# Mutating a nanobody against the DNA binding protein VP5

The target was DNA binding protein VP5 from Gokushovirinae environmental samples, possibly a single domain of it.

Target sequence: MARYLVCAVRDAAIKAFNTPMYFRTREEAIRSFGDAVRDSKNADFANHASDYSMWYLGDWDDNGSLSPLSSPDCLIQAVDCLERISS

Starting nanobody, numbered sequentially along the chain: EVQLVESGGGLVQPGGSLRLSCAASGRTSGIIALGWFRQAPGKGRELVASIYPPVGSTYYPDSVEGRFTISRDNAKRMVYLQMNSLRAEDTAVYYCAAFDLRRPDPDYSYWGQGTQVTVSS

A model of the two together, with the target as the first chain:
């Protein structure tokens, strides 16, 4: 049984989620988001980092079952992808 | 470079509790996740708890949900794993690990030496 996390970037300025994506682990989702945030081609993330965050919304499995979480779980914010975590 | 040192492992009876500690030293800038993994003899490593300090969220697989709790004391640079209602299948070497988003590794880059937990009557 293959199981995936359904994740999406949230834009707080418009209070909406972008098209969802599928990852095997939280770390995979965080890595993907961090790479996108640091990519110079994605100027919106850099210019408006305080508005963007990656969220875990639910699970998908290869039986076709989609199981939403009772509430979305924030994995990381874009600002944390641009800054070093000190002490 | 981050160094991680686990402690607190030992022998415990089924149903018992144990608290593991992980001391972090060195440069911790860039760390966005801290986790506990375990590896039983002849098996691969599996994640049993993770914490994402910027947002503070935690994760546990179904096998330990409700029994294990990860926590952090940022001032002391410590990560803990509280393990309750221990079962024989929890017997493993437990590792503390850190995920640095800026390193090329796909996930956790820094690992401790491991501490043995044995659940036996």

All structures and binding changes described here were predicted by computation, and none was measured.

## The CDR2 loop and its surroundings

Trial 1 made R27I+S57Y+D107N in the starting design, the first template. Binder R27 had no stable contact, S57 hydrogen-bonded to the backbone of target C74, and D107 rested against target E27. The combination seemed to diminish predicted affinity sharply, and the template was kept. The variant could not be placed reliably on the target, and the loss could not be assigned to any one mutation.

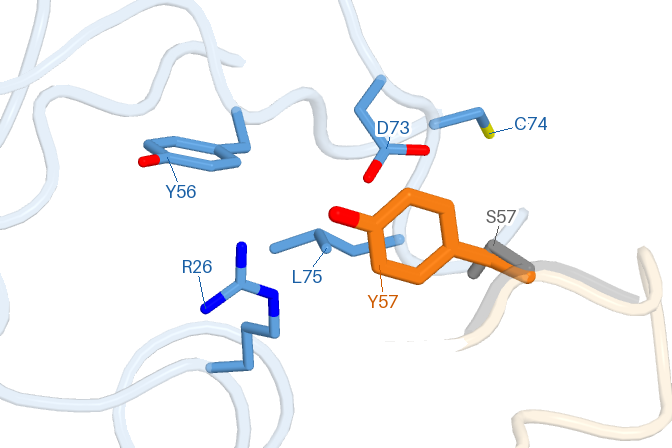
S57Y overlaid on the template's pose near target R26, D73, C74 and L75, with the old side chain gray, the new one orange and target residues blue. Each close-up shows one of several predicted models, with close polar atoms joined by dashes; the text counts only contacts that most of the models share.

Trial 2, Y52H, replaced a tyrosine that lay against target R26 and I30 and hydrogen-bonded to target E27. The predicted outcome for engagement of the target was a large loss, and no dependable binding geometry emerged. Histidine is shorter and lacks the hydroxyl, so it probably could not reach E27 while covering the neighboring helix surface.

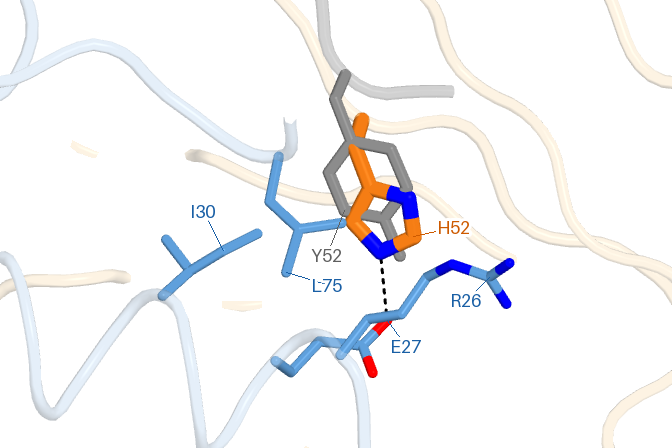
Y52H beside target R26, E27, I30 and L75.

Trial 3, P54S, changed a proline that touched target D80. It yielded a binder expected to grip about as firmly as the template, which stayed in place. Serine kept the contact and added a hydrogen bond to D80, while binder R102 lost touch with target R84. The new bond may have done little more than replace one with water.

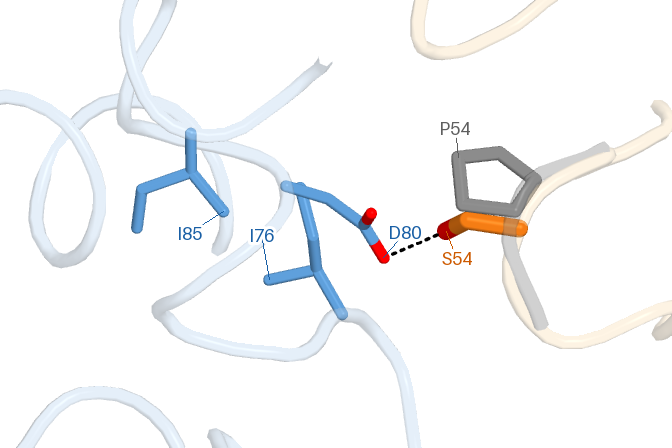
P54S near target I76, D80 and I85.

In trial 4, S57N altered only the serine bonded to the backbone of target C74. Against the template, the computed binding outcome was a heavy loss. With no trustworthy complex to inspect, the cause remained uncertain, although asparagine may have presented its polar groups at an unsuitable distance or angle for the target strand.

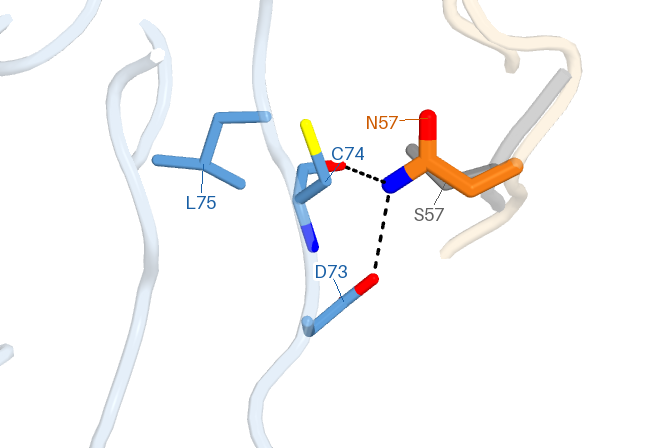
S57N alongside target D73, C74 and L75.

## The target helix from R26 to R38

Trial 5, L101S, removed a leucine that nestled against target I30, R31 and C81 while its backbone hydrogen-bonded to target R31 and R38. The mutation appeared to reduce modelled affinity greatly, leaving no convincing bound arrangement. Serine retains the same backbone groups, so the likely cost was the missing nonpolar side chain, which may also have held the loop in position for those bonds.

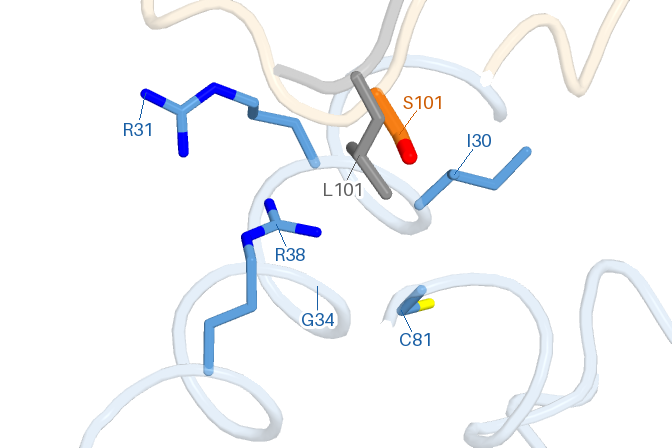
L101S among target I30, R31, G34, R38 and C81.

Trial 6, F99L, exchanged a ring that spanned target E27, I30 and R31. For target engagement, the predicted result was a loss. Leucine reached only E27. The backbone of binder D100 gained a hydrogen bond to target R31, but binder R102 and D107 let go of target R84 and E27, respectively. Being hydrophobic was apparently not enough here without the breadth of the ring.

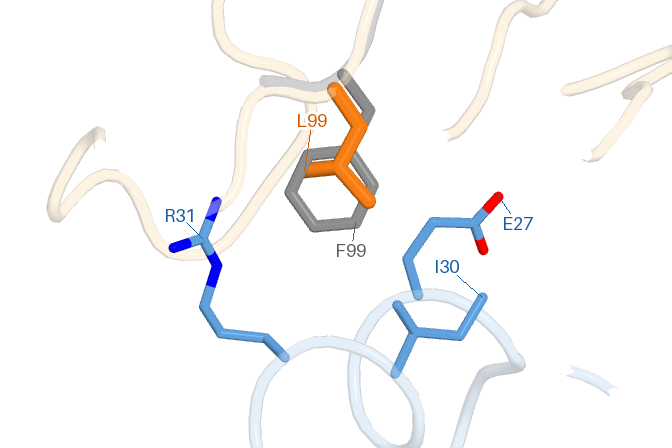
F99L facing target E27, I30 and R31.

Trial 7 combined Y59R+L101S+P106D. Binder Y59 had leaned on target R26, L101 on target I30, R31 and C81, and P106 had just grazed R31. This gave a binder predicted to hold far less firmly than the template, with no reliable placement. L101S had been enough to cause such a drop alone, so the trial revealed little about the other mutations.

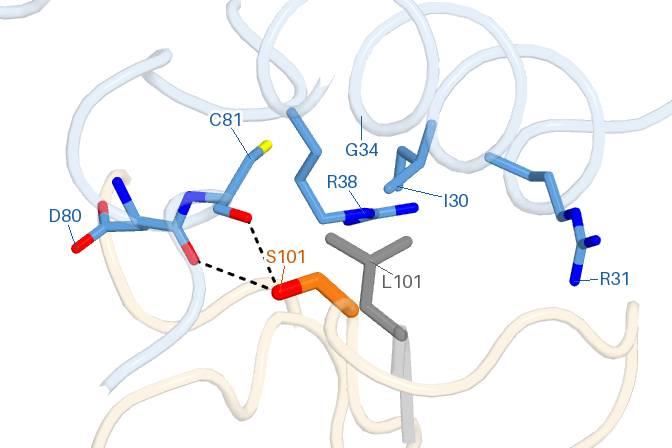
L101S with target I30, R31, R38, D80 and C81.

Trial 8, Y59D, put an acid in place of the ring resting on target R26. Relative to the template, the computed binding outcome was a wash, and the mutation was not kept. Aspartate still touched R26 and formed a salt bridge with it. Binder Y52 added packing against target E27, while binder R102 left target R84. Charge pairing and ring packing were perhaps comparable ways of meeting this arginine.

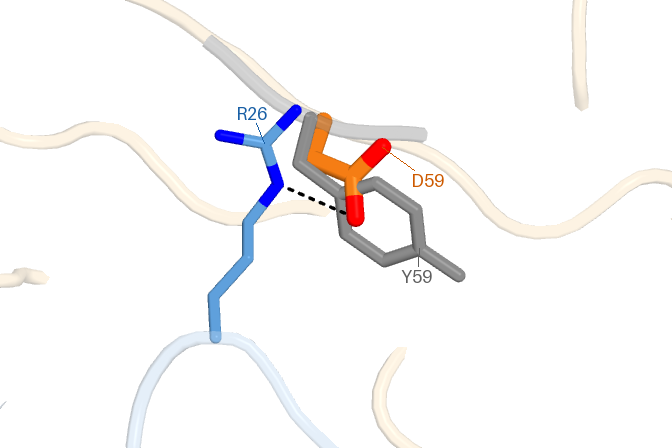
Y59D next to target R26.

## The surface around target I76 and D80

Trial 9, P54K, returned to the proline lying against target D80. The mutation seemed to enhance predicted affinity, and the variant became the template. Lysine kept the D80 contact and made a salt bridge to target E83. Binder Y52 gained packing on target E27, while binder R102 and D107 lost their contacts with target R84 and E27. A long, positive side chain plausibly suited this acidic patch better than proline or serine had.

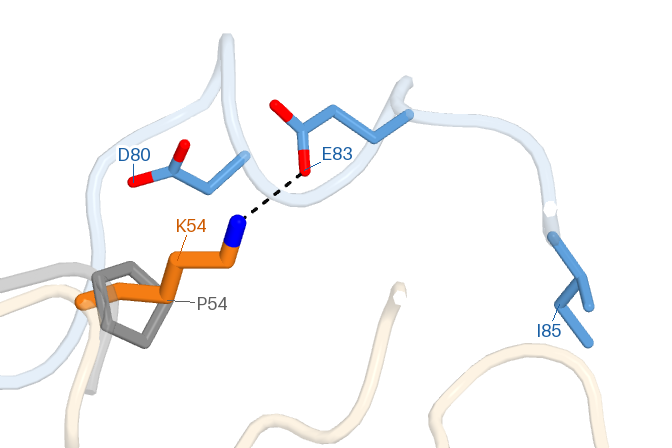
P54K near target D80, E83 and I85.

Trial 10, I32V, shortened a CDR1 side chain that touched target I30 and I76. The modelled outcome for engagement was an improvement, so the template now carried I32V+P54K. Valine touched the same residues, and binder D107 regained contact with target E27. The contacts did not clearly explain the gain, though a slightly smaller side chain may have let the surrounding loops settle more comfortably.

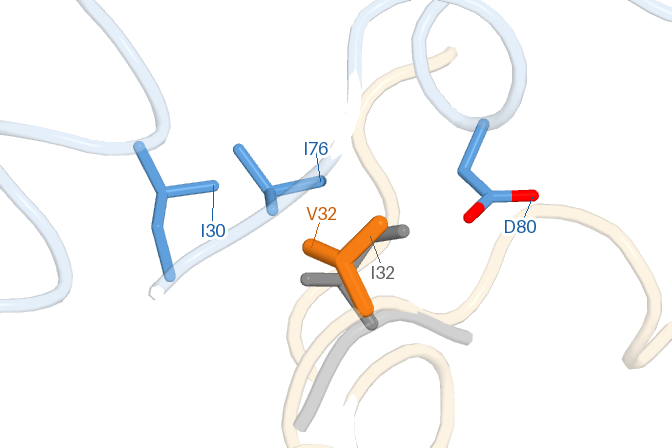
I32V beside target I30, I76 and D80.

## Where CDR2 and CDR3 meet the helices

Trial 11, Y59F, took the hydroxyl off the ring lying against target R26. The resulting binder was predicted to grip about as firmly as the template and was not adopted. Phenylalanine rested on R26 as tyrosine had, suggesting that the hydroxyl contributed little.

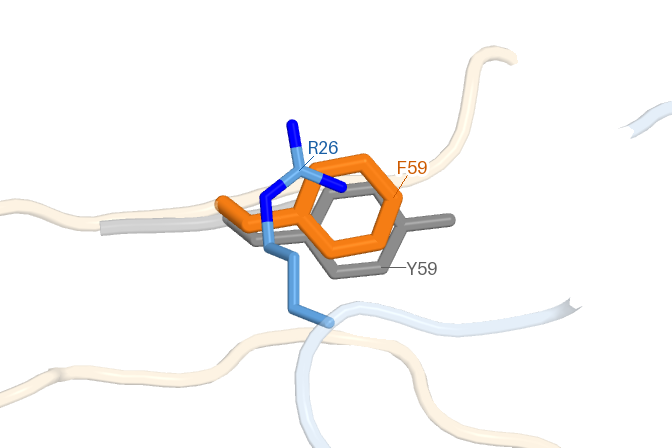
Y59F next to target R26.

Trial 12 made S57H+Y59F+R103E. In this template, binder S57 only brushed target D73 and C74, Y59 lay on target R26, and the R103 backbone hydrogen-bonded to target R31. Compared with the template, the predicted binding outcome was a loss. H57 packed against D73 and bonded to the C74 backbone, while F59 and E103 preserved the earlier contacts, so these did not explain the decline. The charge reversal at binder position 103 was a possible cause, but it was never tested alone.

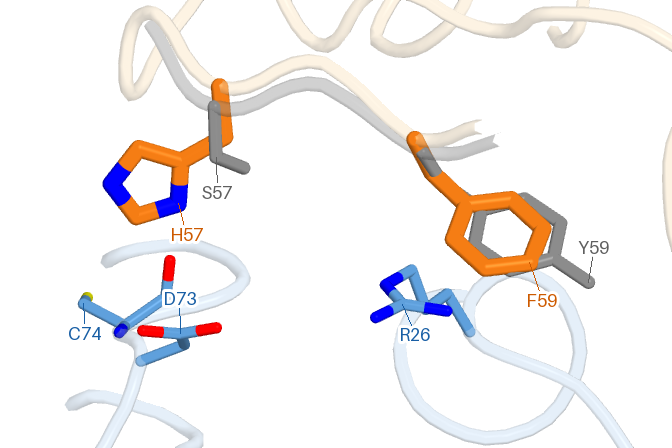
S57H+Y59F with target R26, D73 and C74.

Trial 13, F99Y, added a hydroxyl to the ring covering target E27, I30 and R31. It appeared to lower computed affinity. Tyrosine kept E27 and R31 and hydrogen-bonded to the latter, but it no longer touched I30. Leucine had also given up I30, which suggested that this nonpolar contact mattered more than an extra polar bond.

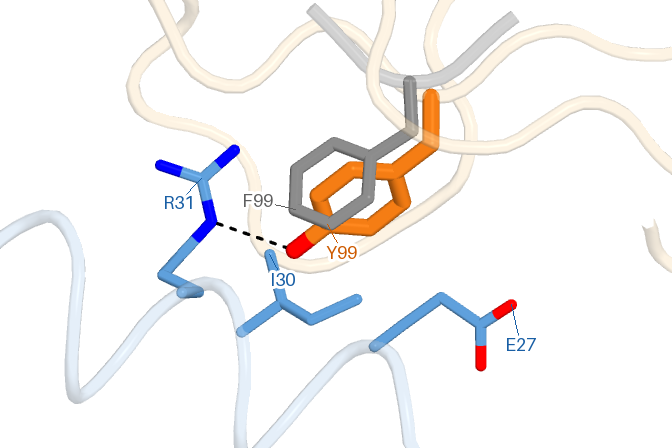
F99Y facing target E27, I30 and R31.

Trial 14, K54Y, replaced the lysine, which in this template touched target D80 without showing its earlier salt bridge. The predicted effect on engagement was a loss. Tyrosine still lay against D80, while binder R102 lost a contact with target E83. Every residue tried at position 54 touched D80, so lysine's advantage probably came from its positive charge near the acids, even without a persistent bridge.

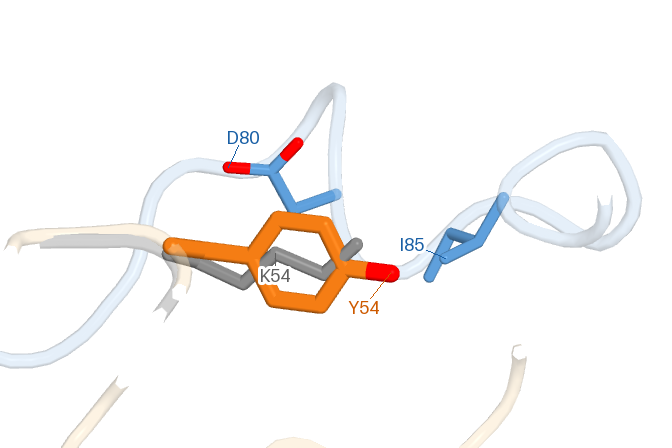
K54Y near target D80 and I85.

## Around target R26 and the D73–Q77 strand

Trial 15 made S57H+Y59F+D105E. Binder S57 had lightly touched target D73 and C74, Y59 had rested on target R26, and the D105 backbone had bonded to target R31. This yielded a binder expected to grip more firmly than the template, and all three mutations were carried forward. H57 hydrogen-bonded to R26 and packed against target D73 and L75, while F59 and E105 kept their predecessors' contacts.

Histidine thus linked the target's helix and strand, which may have helped. Yet the same S57H+Y59F pair had been part of a predicted loss in trial 12, where H57 made different contacts. The accompanying CDR3 mutation evidently mattered, and no single change could take the credit.

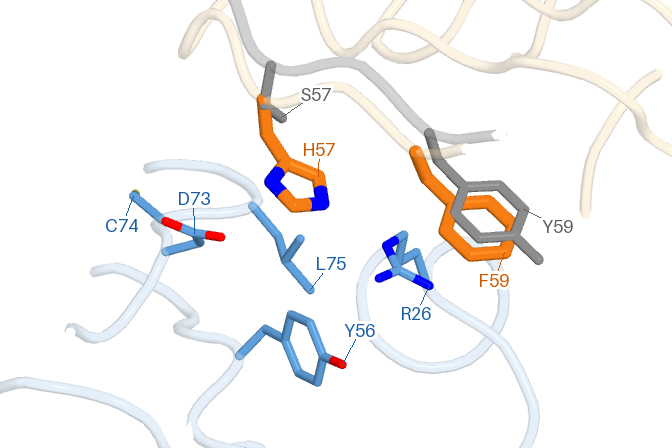
S57H+Y59F with target R26, Y56, D73, C74 and L75.

Trial 16, Y52F, removed the hydroxyl from a tyrosine that packed against target R26, E27 and I30 and hydrogen-bonded to E27. Set against the template, the computed binding outcome was a severe loss, with no credible bound structure. Because phenylalanine keeps the ring, this pointed more directly than Y52H to the importance of the bond to E27. The same chemical change had made little difference at binder position 59, where no hydrogen bond to the target was at stake.

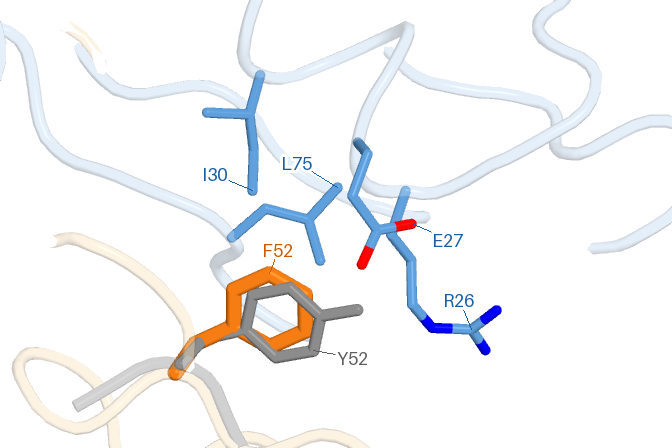
Y52F overlaid on the template's pose beside target R26, E27, I30 and L75.

Trial 17 combined R27G+S29D+V55P. Binder R27 and S29 had no lasting contacts, whereas V55 sat against target C74, L75 and I76. The set seemed to diminish predicted affinity greatly. G27 stayed unengaged, D29 only skimmed target E83, R84 and I85, and P55 had no consistent hold on the target. Binder K54 shifted from target D80 to C74, and binder H57 lost its bond to target R26. Proline may have distorted CDR2, although its effect was not isolated.

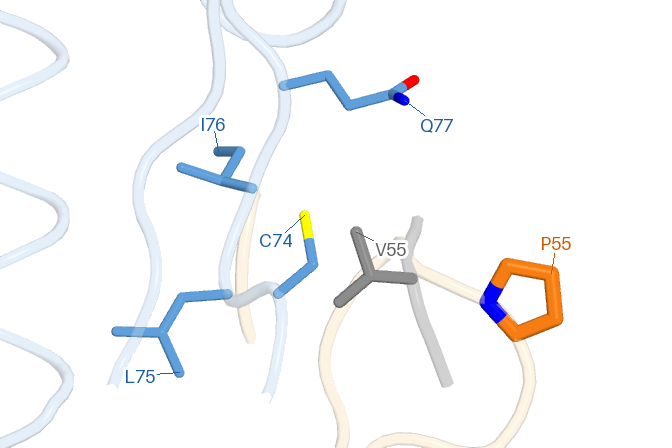
V55P alongside target C74, L75, I76 and Q77.

Trial 18 made V55N+H57Y+E105D. Binder V55 had covered target C74, L75 and I76, H57 had linked target R26 with D73 and L75, and the E105 backbone had bonded to target R31. The predicted outcome for engagement was a large loss, and the template stood.

N55 traded packing for hydrogen bonds to the C74 and L75 backbone. Y57 touched the same residues as histidine and bonded to both R26 and D73, while D105 kept the bond to R31. Binder L101 gained contact with target G34, but binder P106 lost its backbone bond to R31 and binder D107 left target E27. The new hydrogen bonds may not have repaid the loss of valine's nonpolar packing, though any of the three mutations could have contributed.

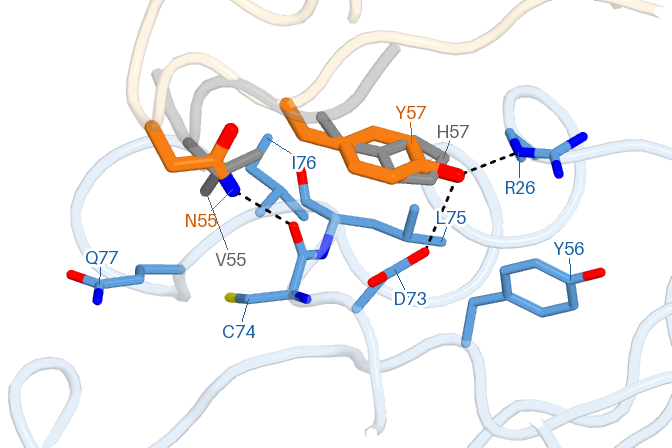
V55N+H57Y with target R26, D73, C74, L75 and I76.

## The whole interface

The best design came from trial 15 and carried I32V+P54K+S57H+Y59F+D105E. It was predicted to bind far better than the starting nanobody. Its interface was modelled with confidence and included a salt bridge from binder framework residue D62 to target R3.

Final sequence: EVQLVESGGGLVQPGGSLRLSCAASGRTSGIVALGWFRQAPGKGRELVASIYPKVGHTFYPDSVEGRFTISRDNAKRMVYLQMNSLRAEDTAVYYCAAFDLRRPEPDYSYWGQGTQVTVSS

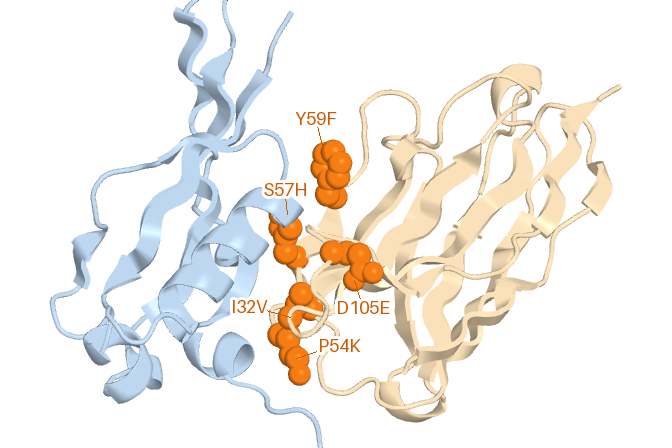
The final complex, with the target pale blue, the binder pale orange and the side chains that differ from the start shown as orange spheres.

The predictions favored a binder that covered the target helix at E27, I30 and R31 with tyrosine at position 52, phenylalanine at 99 and leucine at 101. Binder Y108 also bonded to target E27, and the CDR3 backbone held target R31. Along the target strand, they favored small nonpolar side chains: valine at binder position 32 and, on the evidence of combined mutations only, at 55. Lysine did best at binder position 54, near target D80 and E83. Binder H57 and E105 were favored as a set with F59, while position 59 alone tolerated tyrosine, phenylalanine or aspartate against target R26.

In the binder, the predictions argued against removing the Y52 hydroxyl, replacing L101 with a small polar residue, or changing F99 in ways that gave up target I30. They also disfavored asparagine at 57, tyrosine in place of K54 and, less certainly, proline or asparagine at 55 and an acid at 103. Above all, they favored keeping nonpolar packing over trading it for new hydrogen bonds.